A nanobody against a UPF0033 domain-containing protein

A binder at this site on a UPF0033 domain-containing protein must cover nonpolar surface while accommodating the charges beside it. A loop offers cysteine and proline, and the neighbouring helices mix tyrosine, leucine and isoleucine with lysine, arginine and glutamate. All structures and binding outcomes described here come from computation, and none has been measured.

Target sequence: MKVEVCEVGLGRYKLEILGLPCPYPTLYTIKTLEEIREGEVLEVIFDNQPSTKTIQEAVIKRGHEVLSVERLNEALWRIVIKKTSPRK

Starting nanobody: QVQLQESGGGLVQAGGSLRLSCAASGSISSFLFMGWYRQAPGKEREFVAAIFSSGTTDYADSVKGRFTISRDNAKNTVYLQMNSLKPEDTAVYYCAVLDDGPPLDFYWGQGTQVTVSS

In silico complex, binder last:
């Protein structure tokens, strides 16, 4: 099992969530988005196929923008998210 | 503080059906997601099914076509309809929710035993 966050560029972060079932990839994605700044970008890499849908639904509901969804190989997916706040 | 109470477990013959219920404190419309998980003796807890605040559902491959998750907002309850049960479905079934907070957190019920005999 692996959950790691690292900065990979200015205002760009990578979150890897491996060996965990739904909803943990979604939970960790949301918690990580809370810790970065508006306008920053989070790449989420995970090996749980149901999370391709669950992550998107959850981040969109919280007002963030999904920039891409991509299958990296037979076992891995990547979702790129821009942190945004809904206007009041 | 979210409290979850599962019910509806029991002993059933292979091929049979059960309906699990999970009653939640507070309004279930405020949760980001509600779901069911299961754990057989000596195995890791595994995802079974989820329903999101949007109404979207998702299922583990092992239960697709046999299990259906639904909710009743008026009763503040989520359901898991389990059909065509197999001995491999024997486990303690847990209800769980992802509460939008504050705090954003994941809450578990106490579990209900499902036993499927051949």
């Amino acid at each position: 099992m692996k959950v790691e966050v690292c900065e990979v560029g200015l205002g760009r972060y990578k979150l890897e969530i491996l060996g965990l079932p739904c909803p943990y990839p979604t939970l960790y994605t949301i918690k990580t988005l809370e810790e970065i700044r508006e306008g920053e970008v989070l790449e989420v890499i995970f090996d749980n196929q149901p999370s391709t849908k669950t992550i998107q639904e959850a981040v969109i509901k919280r007002g963030h923008e999904v920039l891409s969804v991509e299958r990296l190989n037979e076992a891995l997916w990547r979702i790129v998210i821009k942190k945004t706040s809904p206007r009041k | 503080q979210v409290q979850l109470q599962e019910s509806g477990g029991g002993l059933v013959q292979a091929g049979g059906s059960l309906r699990l219920s999970c009653a939640a404190s507070g309004s279930i419309s405020s949760f980001l997601f509600m779901g069911w998980y299961r754990q057989a003796p000596g195995k890791e807890r595994e995802f079974v099914a989820a329903i999101f605040s949007s109404g979207t559902t998702d299922y583990a491959d092992s239960v697709k076509g046999r299990f259906t998750i639904s909710r009743d907002n008026a009763k503040n309850t989520v359901y898991l309809q389990m059909n065509s049960l197999k001995p491999e479905d024997t486990a303690v079934y847990y209800c769980a929710v992802l509460d939008d907070g504050p705090p954003l957190d994941f809450y578990w019920g106490q579990g209900t035993q499902v036993t499927v005999s051949s």

Residues are numbered sequentially along each chain, without an antibody numbering scheme. In the starting model, the nanobody's framework residues Y37 and F47 lie against the target's C22, with Y37 hydrogen-bonding to its backbone. S54 and T56 of CDR2 hydrogen-bond to the target's E57, and D100 of CDR3 forms a salt bridge with the target's R62. Every mutation is made in the nanobody, and each variant is compared with the current lead, initially the starting design.

The first variant changes L to F at position 104 in CDR3, where the leucine touches the target's L27 and I30 and its backbone hydrogen-bonds to K31. The mutation is predicted to be advantageous and gives a new lead. F104 loses that hydrogen bond but spreads across the target's L27, I30, K31, E34 and R62, probably covering more of the helical surface. Elsewhere, the binder's L98 gains the target's P23 and L27, while the binder's L32 leaves K61.

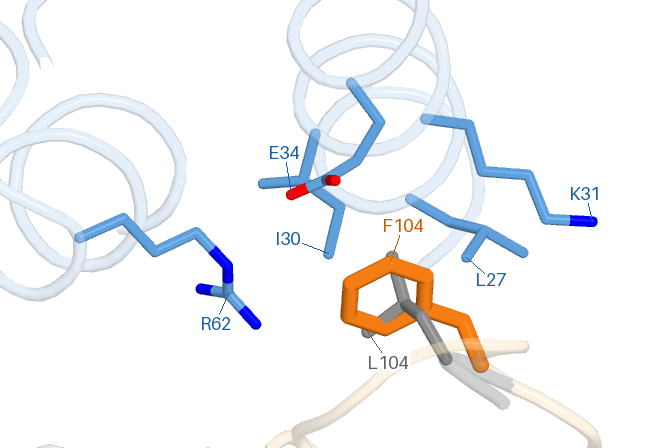
L to F at position 104 beside the target's L27, I30, K31, E34 and R62, with the old side chain gray, the new one orange and target residues blue. Throughout, dashed lines are the polar contacts of just the one model drawn; only those that persist from model to model count as bonds in the text.

Variant 2 combines T to W at position 57 with D to Y at position 58, both in CDR2. The threonine has no stable contact, and the aspartate rests on the target's P50. The predicted loss is large, and no reliable bound arrangement emerges. Two bulky rings may crowd this edge of the interface, though their effects cannot be separated.

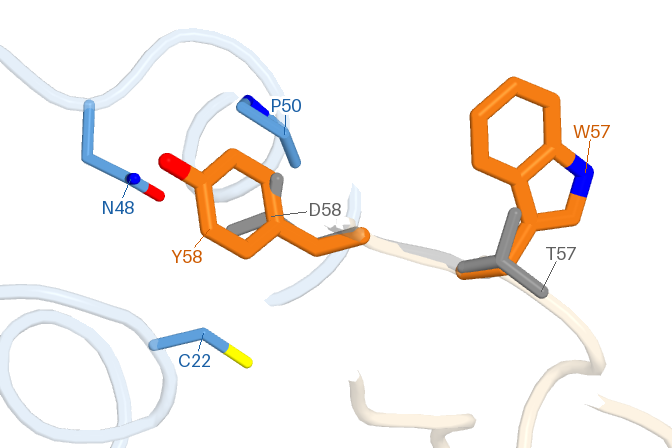
T to W at position 57 and D to Y at position 58, laid onto the earlier pose near the target's C22, N48 and P50.

Variant 3 makes F to T at position 52 in CDR2 and F to D at position 106 in CDR3. The first ring touches the target's C22, P23 and T54, and the second its P23 and Y24. This pair underperforms badly in silico, leaving the binder's placement uncertain. Removing both rings plausibly strips too much cover from the target's P23.

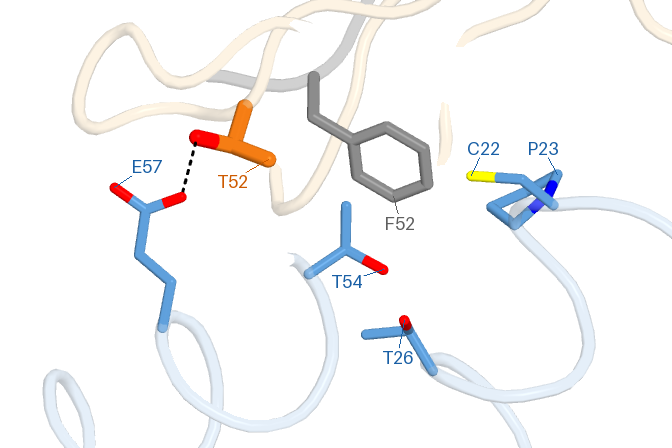
F to T at position 52, with the target's C22, P23, T26, T54 and E57.

Variant 4 changes T to S at position 57, which lacks a steady partner, and D to H at position 58, which meets the target's P50. The combination is predicted to be severely damaging and yields no dependable complex. Histidine may fit poorly by the proline, or serine may support the strand less well than threonine.

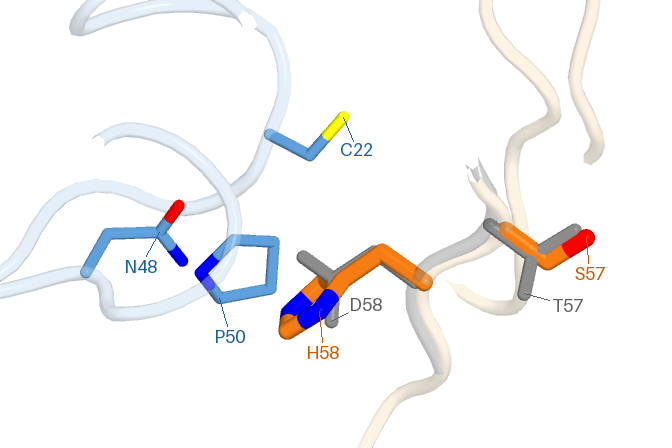
T to S at position 57 and D to H at position 58, laid onto the earlier pose near the target's C22, N48 and P50.

Variant 5 pairs A to I at position 50 in CDR2 with G to A at position 101 in CDR3. The alanine just grazes the target's C22, and the glycine its R62. A large predicted loss follows, with no convincing binding mode. One possibility is that isoleucine needs more room than the space beside the target's C22 allows, but neither mutation is isolated.

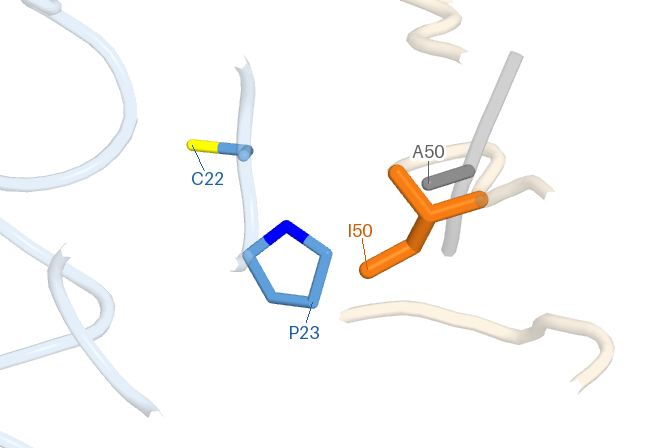
A to I at position 50, beside the target's C22 and P23.

In variant 6, F to H at position 33 in CDR1 accompanies L to I at position 98 in CDR3. The phenylalanine lies on the target's C22 and P23, and the leucine on its P23 and L27. The variant falls far below the lead in silico and has no trustworthy pose. A more polar ring and a differently branched neighbour may together spoil the fit around the proline.

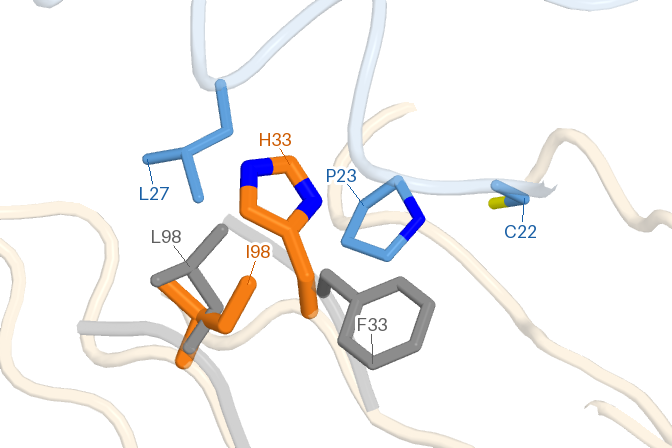
F to H at position 33 and L to I at position 98, laid onto the earlier pose by the target's C22, P23 and L27.

Variant 7 introduces F to N at position 52, which covers the target's C22, P23 and T54, and F to T at position 104, which spans its L27, I30, K31, E34 and R62. These are predicted to be highly damaging, and the binder finds no well-defined position. Smaller polar groups presumably cannot replace packing at two patches at once. The lead still carries only the phenylalanine mutation at 104.

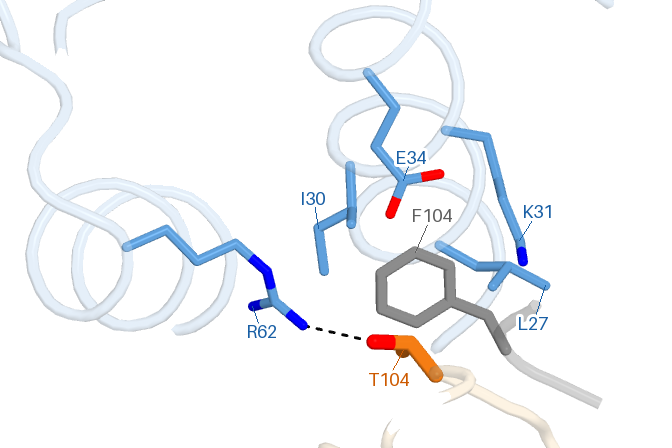
F to T at position 104, with the target's L27, I30, K31, E34 and R62.

Variant 8 changes only D to V at position 58, next to the target's P50. It strongly outperforms the current lead in silico and replaces it. V58 keeps the proline contact and adds the target's C22. A compact nonpolar group probably suits these neighbours, avoiding both the cost of dehydrating a carboxylate and the bulk of tyrosine or histidine.

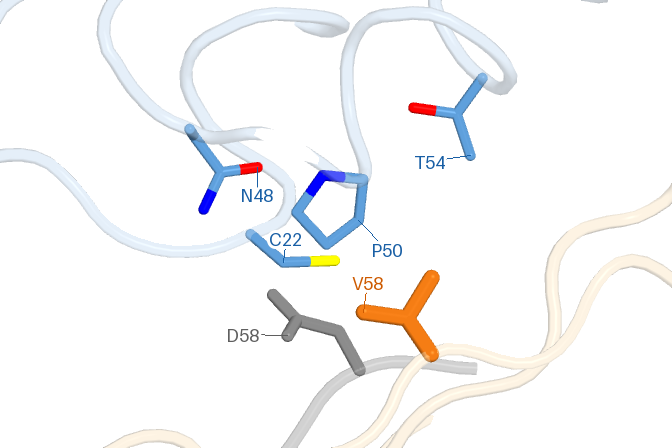
D to V at position 58, among the target's C22, N48, P50 and T54.

Variant 9 makes S to H at position 54 and L to I at position 98. The serine hydrogen-bonds to the target's E57, and the leucine touches its P23 and L27. The result is a predicted loss. H54 meets the target's K61 instead of E57, while I98 keeps the leucine's partners. The binder's L32 gains the target's I30, but its D100 loses a backbone hydrogen bond to R62. The missing hydrogen bonds are a plausible cause, although isoleucine may contribute.

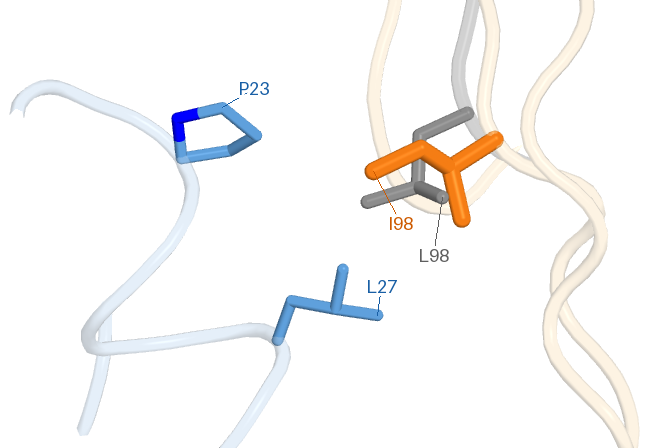
L to I at position 98, against the target's P23 and L27.

Variant 10 joins G to S at position 101, which brushes the target's R62, with F to E at position 106, which now contacts its P23, Y24 and L27. The pair is predicted to be advantageous, and both mutations enter the lead. S101 has no stable partner, whereas E106 lies against the target's Y24 and hydrogen-bonds to it. Glutamate may reach a bond that the shorter aspartate of variant 3 could not, but both variants carry a second mutation, and serine could act through loop shape.

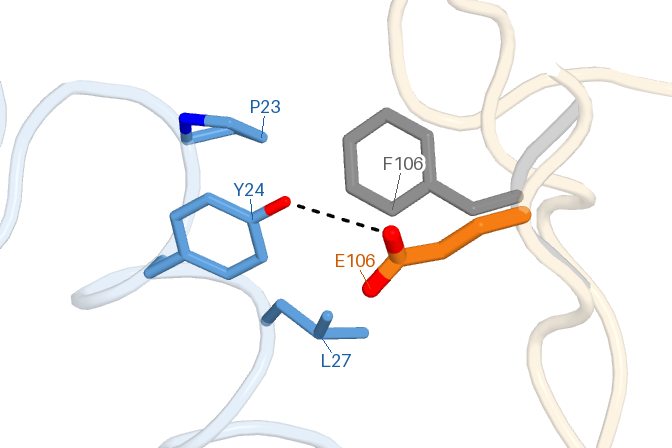
F to E at position 106, with the target's P23, Y24 and L27.

Variant 11 changes V to W at position 58, against the target's C22 and P50, and F to P at position 104, against its L27, I30, K31 and E34. It underperforms by a wide margin in silico, without a credible docked structure. Tryptophan may be too large for its space, and proline may distort CDR3.

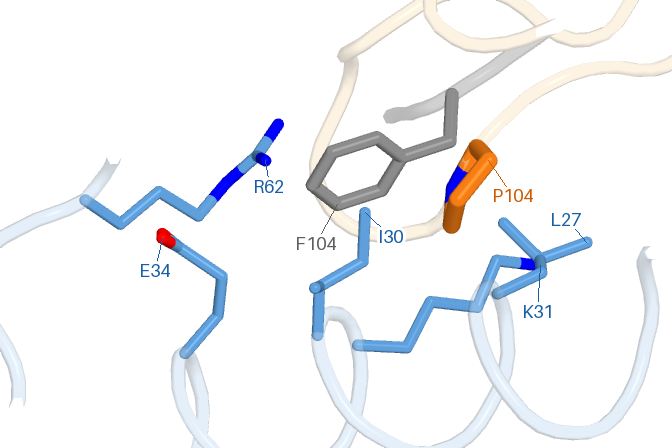
V to W at position 58 and F to P at position 104, with the latter shown on the earlier pose by the target's L27, I30, K31, E34 and R62.

Variant 12 makes F to D at position 33, where the ring rests on the target's P23. This is predicted to be very damaging, and the bound arrangement becomes uncertain. The likely difficulty is a charge placed against proline, which offers nothing to compensate for the water it sheds.

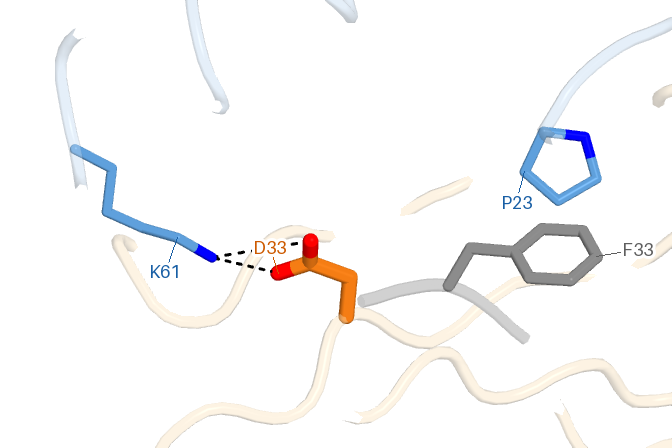
F to D at position 33, near the target's P23 and K61.

Variant 13 makes F to Q at position 104, replacing the ring that covers the target's L27, I30, K31 and E34. The mutation is predicted to be tolerated, with essentially no change, so the lead keeps phenylalanine. Q104 touches the target's L27 and hydrogen-bonds to E34. The binder's S53 and the backbone of its P103 also gain hydrogen bonds, to the target's K61 and K31 respectively. These polar contacts appear to offset the lost packing.

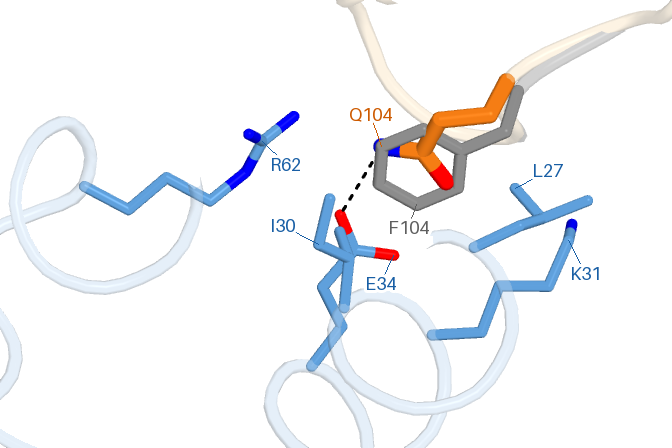
F to Q at position 104, beside the target's L27, I30, K31, E34 and R62.

Variant 14 changes A to Q at position 50, which makes only glancing contact with the target's C22. The predicted loss is large, and no reliable complex forms in the model. Taken with the isoleucine variant, this suggests that the light contact reflects a tight space with little room for a longer side chain.

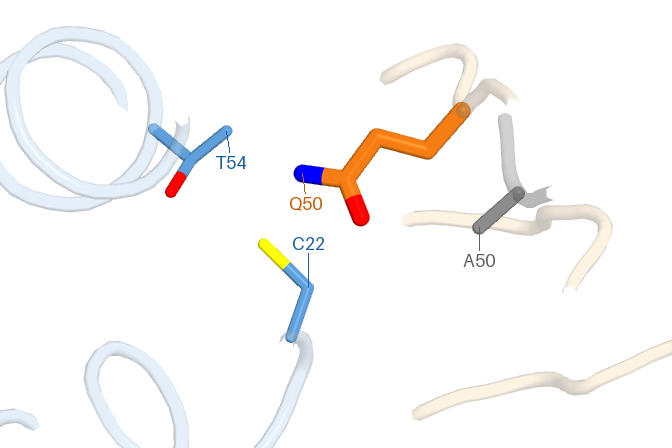
A to Q at position 50, with the target's C22 and T54.

Variant 15 combines F to S at position 33, on the target's P23, with L to F at position 98, on its P23 and L27. It far outperforms the current lead in silico, and both mutations are retained. S33 only skims the proline, while F98 covers the target's P23 and Y24, and the binder's L32 gains the target's T26. In effect, the ring over the proline moves from CDR1 to CDR3. A small, uncharged serine may make room for it, though the gain can be assigned only to the pair.

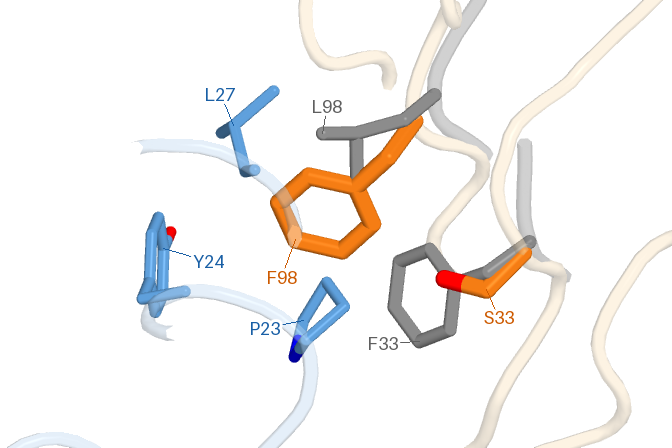
F to S at position 33 and L to F at position 98, around the target's P23, Y24 and L27.

Variant 16 introduces T to Q at position 56 and D to M at position 100. The threonine touches the target's K53 and hydrogen-bonds to E57, while the aspartate now forms a salt bridge with its K61 and a backbone hydrogen bond to R62. The mutations are predicted to be severely damaging, leaving no dependable pose. Methionine cannot keep the salt bridge, and glutamine may overshoot the glutamate, so two polar anchors may be lost together.

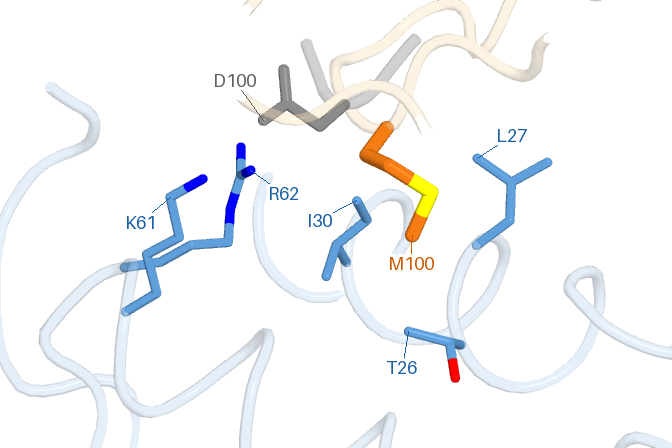
T to Q at position 56 and D to M at position 100, with the latter shown on the earlier pose near the target's I30, K61 and R62.

Variant 17 makes L to S at position 32 in CDR1 and S to Y at position 33. The leucine contacts the target's P23, T26, L27 and I30, and the serine lightly touches P23. A large predicted loss results. S32 merely grazes the target's K61, while Y33 takes over P23, T26 and L27, and the binder's F98 also reaches L27. However, the binder's F52 leaves the target's T26, F104 leaves L27, and D100 loses its salt bridge to K61. The tyrosine seems to compensate poorly for the leucine and may displace its neighbours.

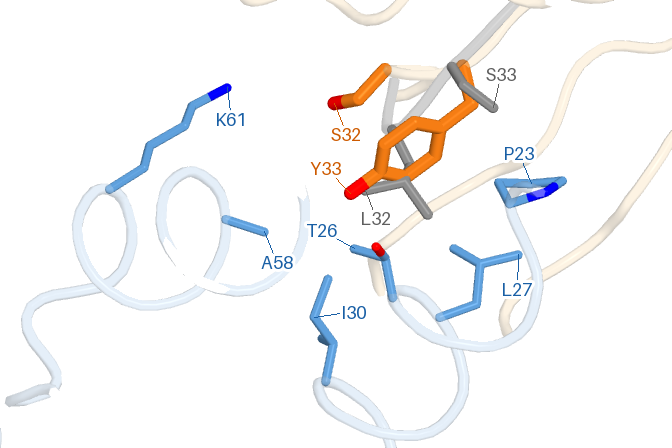
L to S at position 32 and S to Y at position 33, with the target's P23, T26, L27, I30 and K61.

The best design overall is variant 15, which carries S33, V58, F98, S101, F104 and E106. It greatly outperforms the starting nanobody in silico, and its interface is predicted with confidence.

Final sequence: QVQLQESGGGLVQAGGSLRLSCAASGSISSFLSMGWYRQAPGKEREFVAAIFSSGTTVYADSVKGRFTISRDNAKNTVYLQMNSLKPEDTAVYYCAVFDDSPPFDEYWGQGTQVTVSS

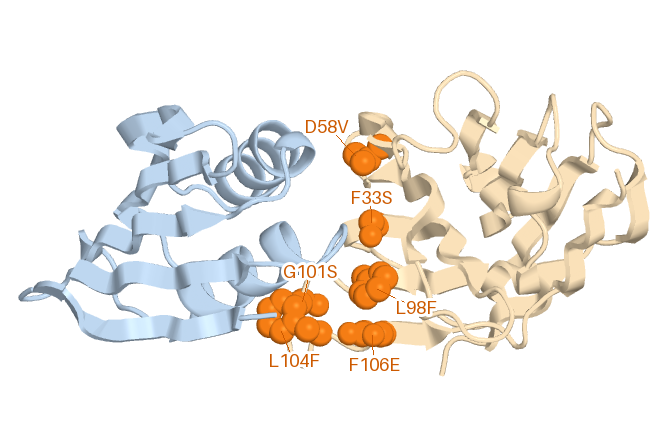
The final complex, with the target pale blue, the binder pale orange and side chains that differ from the start as orange spheres.

The predictions favor close, uncharged cover for the target's C22 and P23 and the adjoining helix. The binder supplies it with leucine at 32, aromatic rings at 47, 52 and 98, and a compact valine at 58 that also meets the target's P50, while the binder's Y37 hydrogen-bonds to the backbone of C22. Small side chains are favored at 50 and, when 98 is phenylalanine, at 33. Position 104 accepts either a ring across the target's L27, I30, K31 and E34 or a glutamine bonding to E34.

Around this core, the favored design has short hydroxyl side chains at 53 for the target's K61 and at 54 and 56 for its E57, an aspartate at 100 for its K61, and a glutamate at 106 for its Y24. The predictions argue against aspartate at 33 or 58 and a longer side chain at 50. With less certainty, because those mutations came in pairs, they also disfavor rings at 58, small polar residues at 32 or 52, and giving up the polar anchors at 54, 56 and 100.